The target is the PBECR2 nuclease fold domain-containing protein from Helicobacter pylori.

Target sequence: MSVEEFKQTLESVENKDRFLEHLKTRDNSDERLAALNLVEPILREPHIEIFIKDKDGTIKKEYIKAFKDENNTRLYMLITQDNDTILRTFIPKLNERYMRNHVRNADIIHSFIQPNRTAKSDNALSAVVVY

Starting minibinder sequence: GMSFEEEFKEFKKIYKKNKGVKKIPKKKKKKMRKEFKLIYKDYKNGKIDYAELMFEGLILLSKFLNQ

In silico complex, binder last:
Amino acid sequence: MSVEEFKQTLESVENKDRFLEHLKTRDNSDERLAALNLVEPILREPHIEIFIKDKDGTIKKEYIKAFKDENNTRLYMLITQDNDTILRTFIPKLNERYMRNHVRNADIIHSFIQPNRTAKSDNALSAVVVY
Amino acid sequence: GMSFEEEFKEFKKIYKKNKGVKKIPKKKKKKMRKEFKLIYKDYKNGKIDYAELMFEGLILLSKFLNQ
Repeated sequence: MSVEEFKQTLESVENKDRFLEHLKTRDNSDERLAALNLVEPILREPHIEIFIKDKDGTIKKEYIKAFKDENNTRLYMLITQDNDTILRTFIPKLNERYMRNHVRNADIIHSFIQPNRTAKSDNALSAVVVY
Repeated sequence: GMSFEEEFKEFKKIYKKNKGVKKIPKKKKKKMRKEFKLIYKDYKNGKIDYAELMFEGLILLSKFLNQ
């Protein structure tokens, strides 16, 4: 998805230009911009929703969605504000430290999907949750 | 990553914060440990990485928060 195509999506988002400018300044900006097609699926159908209240009273939402191919699962996070009208940032390939920090600080955690883990076969069934 | 006991300690800490309790009932804690161990075993055996461990842990956490 090109930047121009992205600007035609998510009509309720008020800051697409500023959001794109922000992504260009981040580490691994090329990877973030190459994954713009994932922003809408994450926003509309997240797997996990986290609410965090910042020190200034601002409430942010952090959406997590897993995308799986045959051999790889990647976790993405989209951070929003103001009832999802403001996109704050987009993080591909969540790592342990990032997950811990955001989960540890969470005020509300909600999953839209159910655990389906049983013994050894659950990884194949995680593909069934084909996000 | 952290050991099973360290990870489960974090799982319990997050649950207590989100539920607003200081203690988890012993019966519920045993169930939490059993189900979390299944996820951690897959991580230890290399079937999932630690980000997936955290992801699956959050799904499990939400299950227990909704009880």

All structures and effects described here are predicted by models, and none has been checked by experiment.

## Variant 1: Asn18Leu/Lys28Ile/Gly57Ser

Asn18, in the binder's first helix, rests against target Ile109, while Lys28 in the second helix and Gly57 in the third make no lasting target contact. Together, the substitutions are predicted to improve binding, and this becomes the working design.

Leu18 packs against target Asp107 as well as Ile109, and binder Lys34 now meets target Ala119. Ile28 and Ser57 stay out of contact. Leucine's broader packing is a plausible cause, but this variant cannot separate the substitutions.

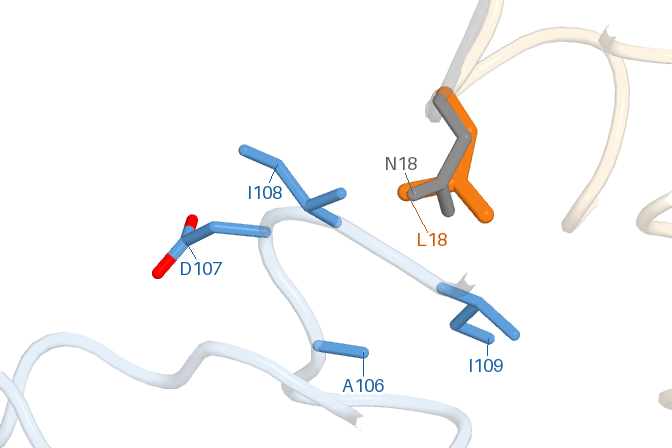
Asn18Leu beside target Ala106 to Ile109, with the old side chain in gray, the new one in orange and target residues in blue. The close-ups each come from a single predicted structure, whose polar contacts are dashed; the text counts only contacts that most of the models share.

## Variant 2: Met2Gln

Met2, in the binder's N-terminal loop, only grazes target Arg100. The substitution is predicted to be neutral and is not kept. Glutamine makes the same glancing contact, suggesting that this position contributes little.

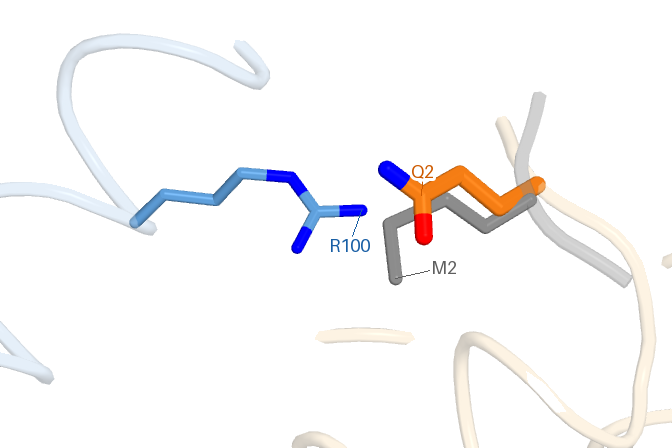
Met2Gln near target Arg100.

## Variant 3: Met2Gln/Glu10Ile/Leu58Trp

Met2 brushes target Arg100, Glu10 in the first helix forms a salt bridge with target Arg104, and Leu58 in the third packs against target Ile48, Val103 and Ile109. The modelled interface deteriorates severely, so the working design stands.

No reliable binding pose emerges. Since Met2Gln is harmless alone, suspicion falls on the other substitutions: isoleucine cannot form a salt bridge, and tryptophan may be too large for leucine's hydrophobic niche.

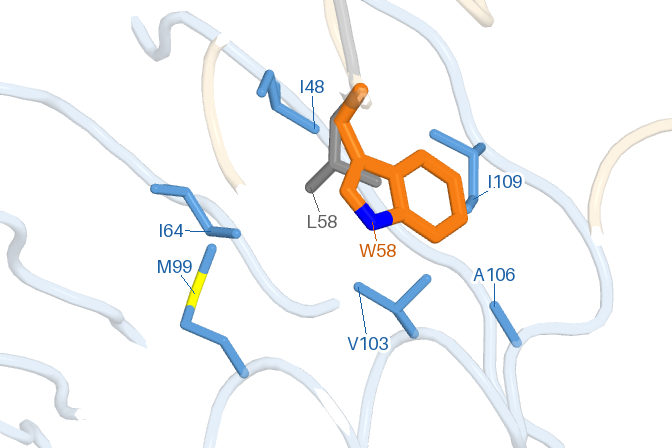
Leu58Trp, laid onto the earlier design's pose, among target Ile48, Val103, Ile109 and their neighbours.

## Variant 4: Ile59Lys

Ile59, in the third helix, nestles among target Ile48, Ser111, Ile113, Gln114 and Pro115. Lysine here is expected to reduce affinity sharply and is rejected.

The binder shifts, Lys59 retains only target Ile113 and Pro115, and binder Asp42 and Glu56 lose their salt bridges to target Arg117. Burying a charge in this largely nonpolar site is probably costly enough to displace the helix.

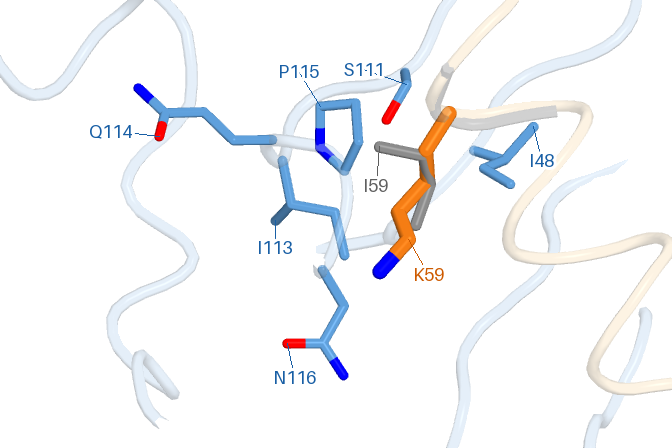
Ile59Lys against target Ile48, Ser111 and Ile113 to Asn116.

## Variant 5: Lys63Ala

One helical turn further along, Lys63 lies against target Pro115. This variant outperforms the working design in silico and replaces it.

Ala63 still touches the proline. Elsewhere, binder Ala51 gains packing on target Leu75, and binder Tyr50 loses its packing on target Arg100. Lysine's long chain seems unnecessary, and removing its positive charge may help near the target loop that carries Arg117.

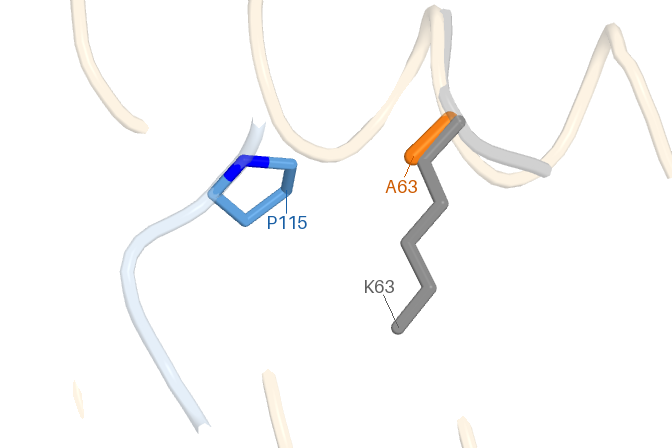
Lys63Ala beside target Pro115.

## Variant 6: Lys17Leu/Glu35Lys/Ile59Ala

Lys17, in the first helix, hydrogen-bonds to the backbone of target Arg104 and Ala106. Glu35, in the second, skims target Arg117, and Ile59 fills the site between target Ile48 and Pro115. The combination is predicted to be strongly deleterious and is dropped.

The binder finds no dependable pose. Any substitution could contribute: leucine's side chain cannot hydrogen-bond, lysine brings positive charge toward an arginine, and alanine would leave much of isoleucine's site empty.

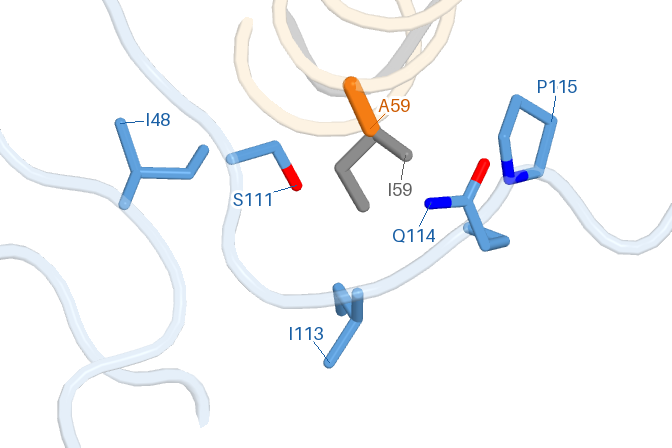
Ile59Ala, laid onto the earlier design's pose, with target Ile48, Ser111 and Ile113 to Pro115.

## Variant 7: Glu7Phe

Glu7, in the first helix, pairs with target Arg100 through a salt bridge. The substitution is predicted to impair binding, and glutamate stays.

Phe7 finds no stable partner, and binder Tyr50 loses its hydrogen bond to target Arg100. Added packing by binder Leu58 and Leu60 does not compensate. An aromatic ring likely suits this charged patch poorly, removing polar contact without supplying packing of its own.

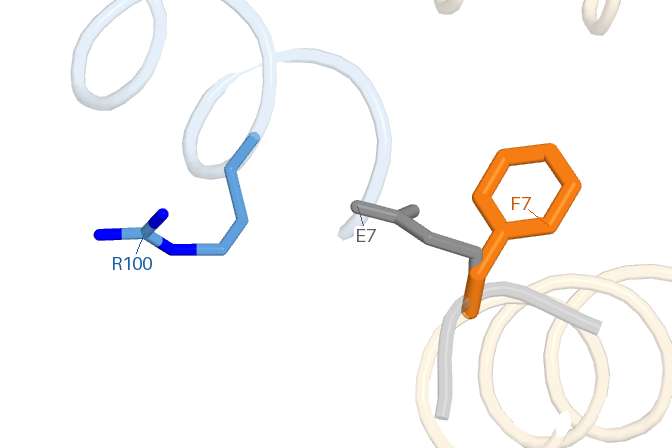
Glu7Phe near target Arg100.

## Variant 8: Leu18Asn

Leu18 packs against target Asp107 and Ile109, and this substitution restores the starting residue. The variant underperforms in silico, so leucine remains.

Asn18 hydrogen-bonds to the backbone of target Ile109 but lacks leucine's packing, and several contacts of the third helix rearrange. This reversal isolates position 18 and supports its share in the gain of variant 1. Covering this target strand appears to matter more than adding a lone hydrogen bond.

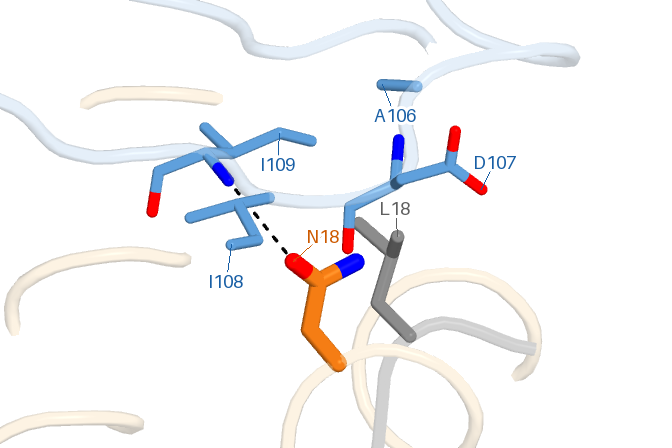
Leu18Asn beside target Ala106 to Ile109.

## Variant 9: Tyr50Ala

Tyr50, at the start of the third helix, leans on target Glu96 and hydrogen-bonds to target Arg100. With alanine, the modelled interface improves, giving a new working design.

Ala50 keeps the Glu96 contact. Binder Ala51, Met54 and Leu60 gain packing on target Asn95, Val103 and Pro115, respectively, while some contacts disappear, including that of binder Phe55 with target Ile113. Removing the ring may let the helix settle more comfortably, outweighing the lost hydrogen bond.

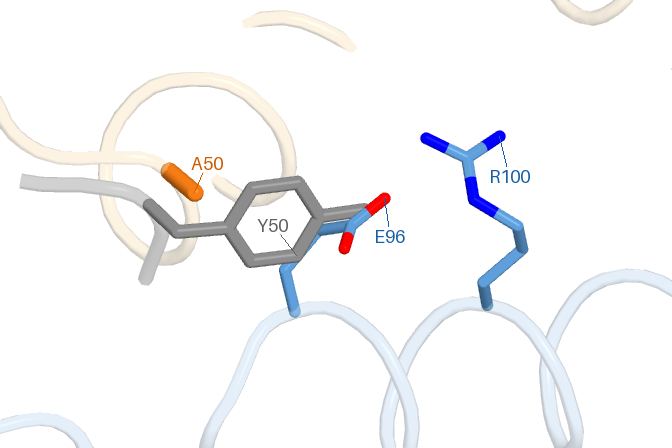
Tyr50Ala beside target Glu96 and Arg100.

## Variant 10: Asn66Tyr

Asn66, near the binder's C-terminus, has only slight contact with target His110. Tyrosine is expected to leave affinity about the same and is not adopted.

Tyr66 packs against target Ile109 and His110 and hydrogen-bonds to the Ile109 backbone. These added contacts do not explain the unchanged outcome, a reminder that more contact need not mean a better design.

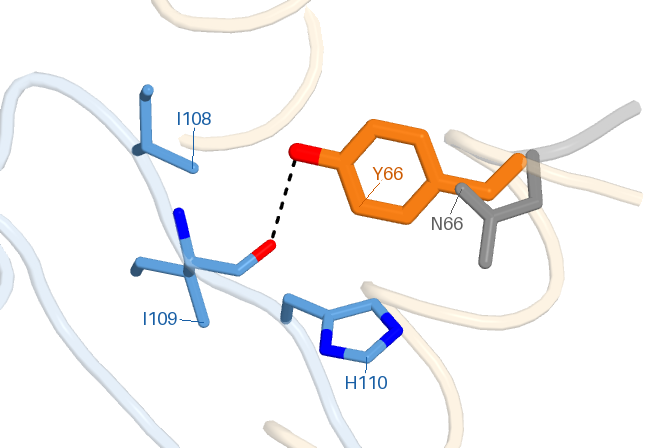
Asn66Tyr beside target Ile108, Ile109 and His110.

## Variant 11: Ala63Tyr

Ala63 touches target Pro115. The predicted effect of tyrosine is neutral, and alanine is retained.

Tyr63 packs on the same proline without finding new partners. Because small and large uncharged residues fare alike, lysine's earlier disadvantage more likely reflects charge than size.

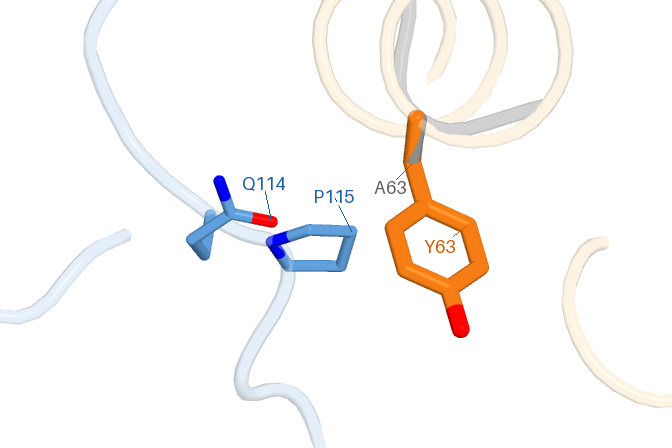
Ala63Tyr beside target Gln114 and Pro115.

## Variant 12: Lys31Glu

Lys31, in the second helix, has no persistent target contact. Reversing its charge makes no appreciable difference in silico, and the working design is unchanged. Glu31 also lacks a partner, so the position is probably too remote to matter.

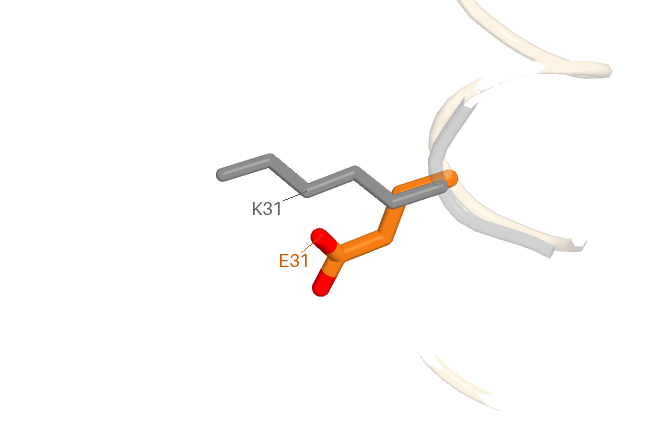
Lys31Glu, with no target residue close enough to be drawn.

## Variant 13: Lys13Arg

Lys13, in the first helix, does not steadily engage the target. Arginine is predicted to be neutral and is not carried forward. It approaches the like-charged target Arg104, but flexible side chains at an interface edge may be able to soften such repulsion.

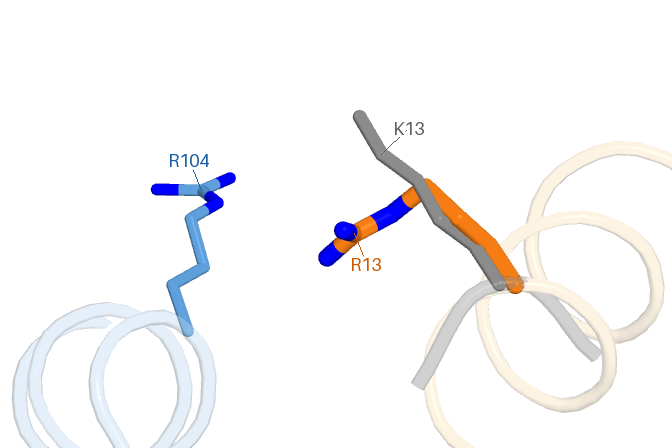
Lys13Arg near target Arg104.

## Variant 14: Ser62His

Ser62, in the third helix, contacts target His110 and Ser111 and hydrogen-bonds to the Ser111 backbone. The modelled interface holds steady with histidine, and serine stays.

His62 preserves the packing but hydrogen-bonds to target His110 instead. Binder Lys17 regains a backbone bond to target Ala106, while binder Ile59 and Leu60 lose some packing. The exchanges seem to cancel.

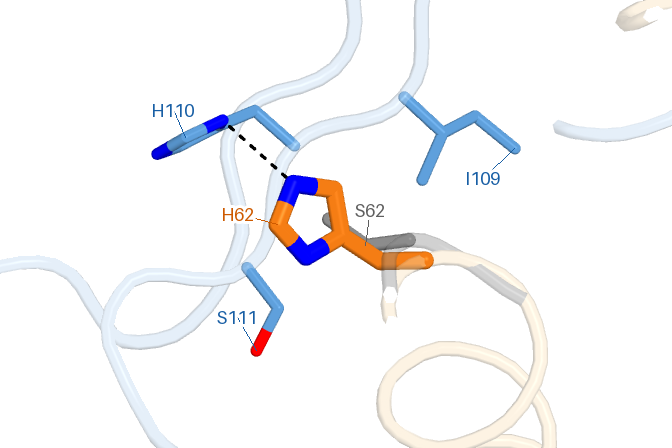
Ser62His beside target Ile109, His110 and Ser111.

## Variant 15: Glu7Gln

Glu7 forms a salt bridge with target Arg100 but also lies near the like-charged target Glu96. This variant performs on a par with the working design in silico and is set aside.

Gln7 scarcely reaches Arg100, and binder Glu10 steps in to form a salt bridge with it. That substitute pairing, plus relief of the repulsion, may offset the loss. Given the phenylalanine result, position 7 appears to need polarity more than charge.

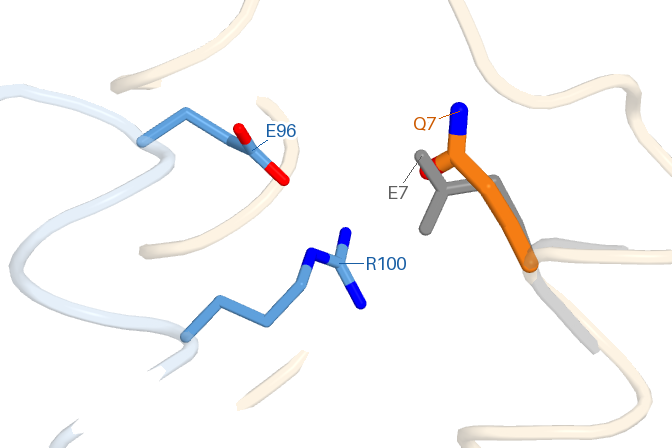
Glu7Gln near target Glu96 and Arg100.

## Variant 16: Leu18Gln

Leu18 covers target Asp107 and Ile109. Glutamine is predicted to have little effect on binding, so leucine is kept.

Gln18 hydrogen-bonds to the backbone of target Ala106, Asp107 and Ile109 while packing against target Ile108 and Ile109. Being longer than asparagine, it can apparently combine both kinds of contact, so this position need not be hydrophobic.

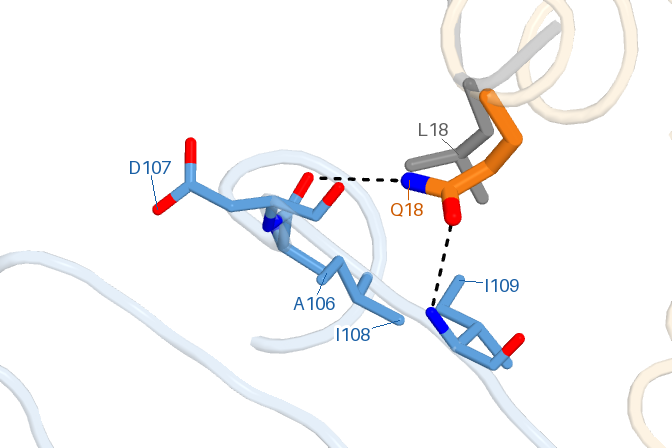
Leu18Gln beside target Ala106 to Ile109.

## Variant 17: Lys17Asp/Asp42Leu/Leu58Phe

Lys17 hydrogen-bonds to the backbone of target Arg104, Asp42 in the second helix forms a salt bridge with target Arg117, and Leu58 packs against target Ile48 and Val103. These substitutions are expected to reduce affinity greatly and are discarded.

Asp17 and Leu42 lose touch with the target. In a shifted pose, Phe58 meets target His47, Ile48, Ile64, Leu75, Met99 and Ile113, largely the site that binder Phe55 occupies in the working design. Lost polar anchors, the larger ring, or both could drive the slip.

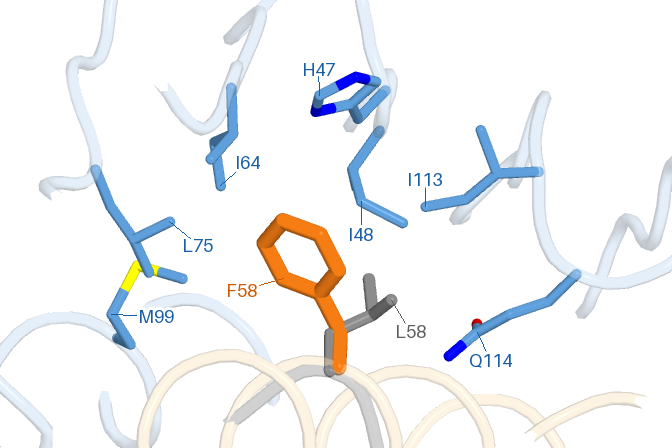
Leu58Phe, with the old binder laid onto the new pose, among target His47, Ile48, Ile64, Leu75, Met99, Ile113 and Gln114.

## Variant 18: Lys34Gln/Phe55Ile/Leu60Trp

Lys34, in the second helix, lightly touches target Ala119. In the third, Phe55 sits among target His47, Ile48, Ile64, Ala66 and Leu75, and Leu60 rests on target Pro115. The modelled interface deteriorates, and the substitutions are not kept.

Gln34 makes no lasting contact, Ile55 misses target Ile48 and Ile64, and Trp60 remains on Pro115. The pose shifts, breaking the salt bridge from binder Asp42 to target Arg117. Isoleucine may underfill the pocket, although its effect is not isolated.

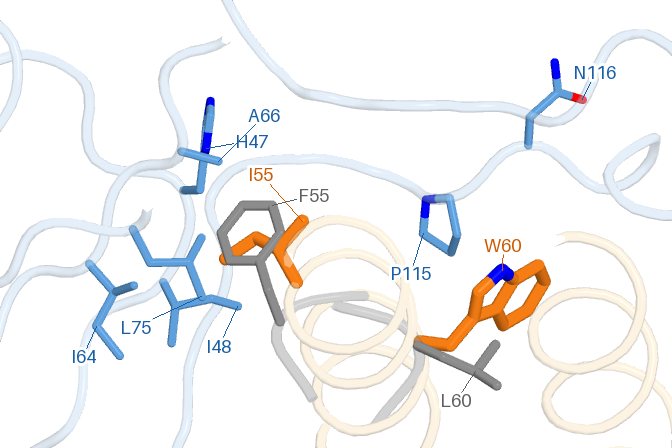
Phe55Ile and Leu60Trp with target His47, Ile48, Ile64, Ala66, Leu75, Pro115 and Asn116.

## What the predictions favor

The best design overall is variant 9, carrying Asn18Leu/Lys28Ile/Tyr50Ala/Gly57Ser/Lys63Ala. It far outperforms the starting binder in silico, and its interface is modelled with confidence.

Final sequence: GMSFEEEFKEFKKIYKKLKGVKKIPKKIKKKMRKEFKLIYKDYKNGKIDAAELMFESLILLSAFLNQ

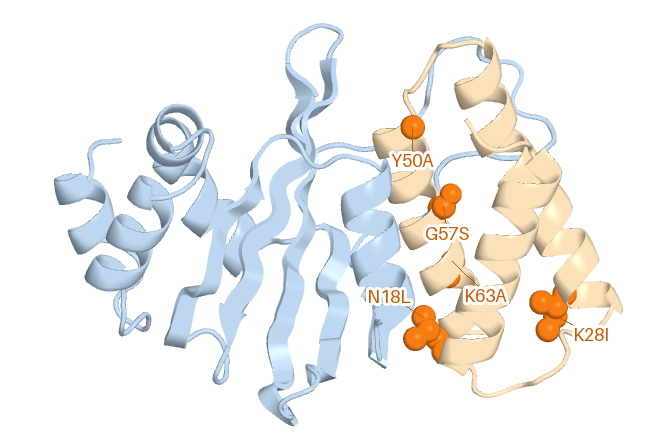
The final complex, with the target in pale blue, the binder in pale orange and side chains that differ from the start as orange spheres.

The predictions favor a hydrophobic core on the binder's third helix. Phe55 fills the pocket around target Ile48, Ile64 and Leu75, Leu58 spans target Ile48 and Val103, Ile59 lies against target Ile113 to Pro115, and Met54 covers target Met99 and Val103. The evidence is most direct for Ile59, since Phe55 and Leu58 change only in combinations and Met54 is untested.

Around this core, the models prefer alanine to tyrosine at binder position 50, an uncharged residue at 63, a polar one at 7, and leucine or glutamine at 18. The best design also pairs binder Glu10 with target Arg104, binder Asp42 and Glu56 with target Arg117, and binder Lys17 with the target backbone, though none of these links is tested alone.

The predictions argue against lysine at binder positions 59 and 63, phenylalanine at 7 and asparagine at 18. More tentatively, they warn against aromatic rings at 58, smaller side chains at 55 or 59, and removing the polar anchors around the core.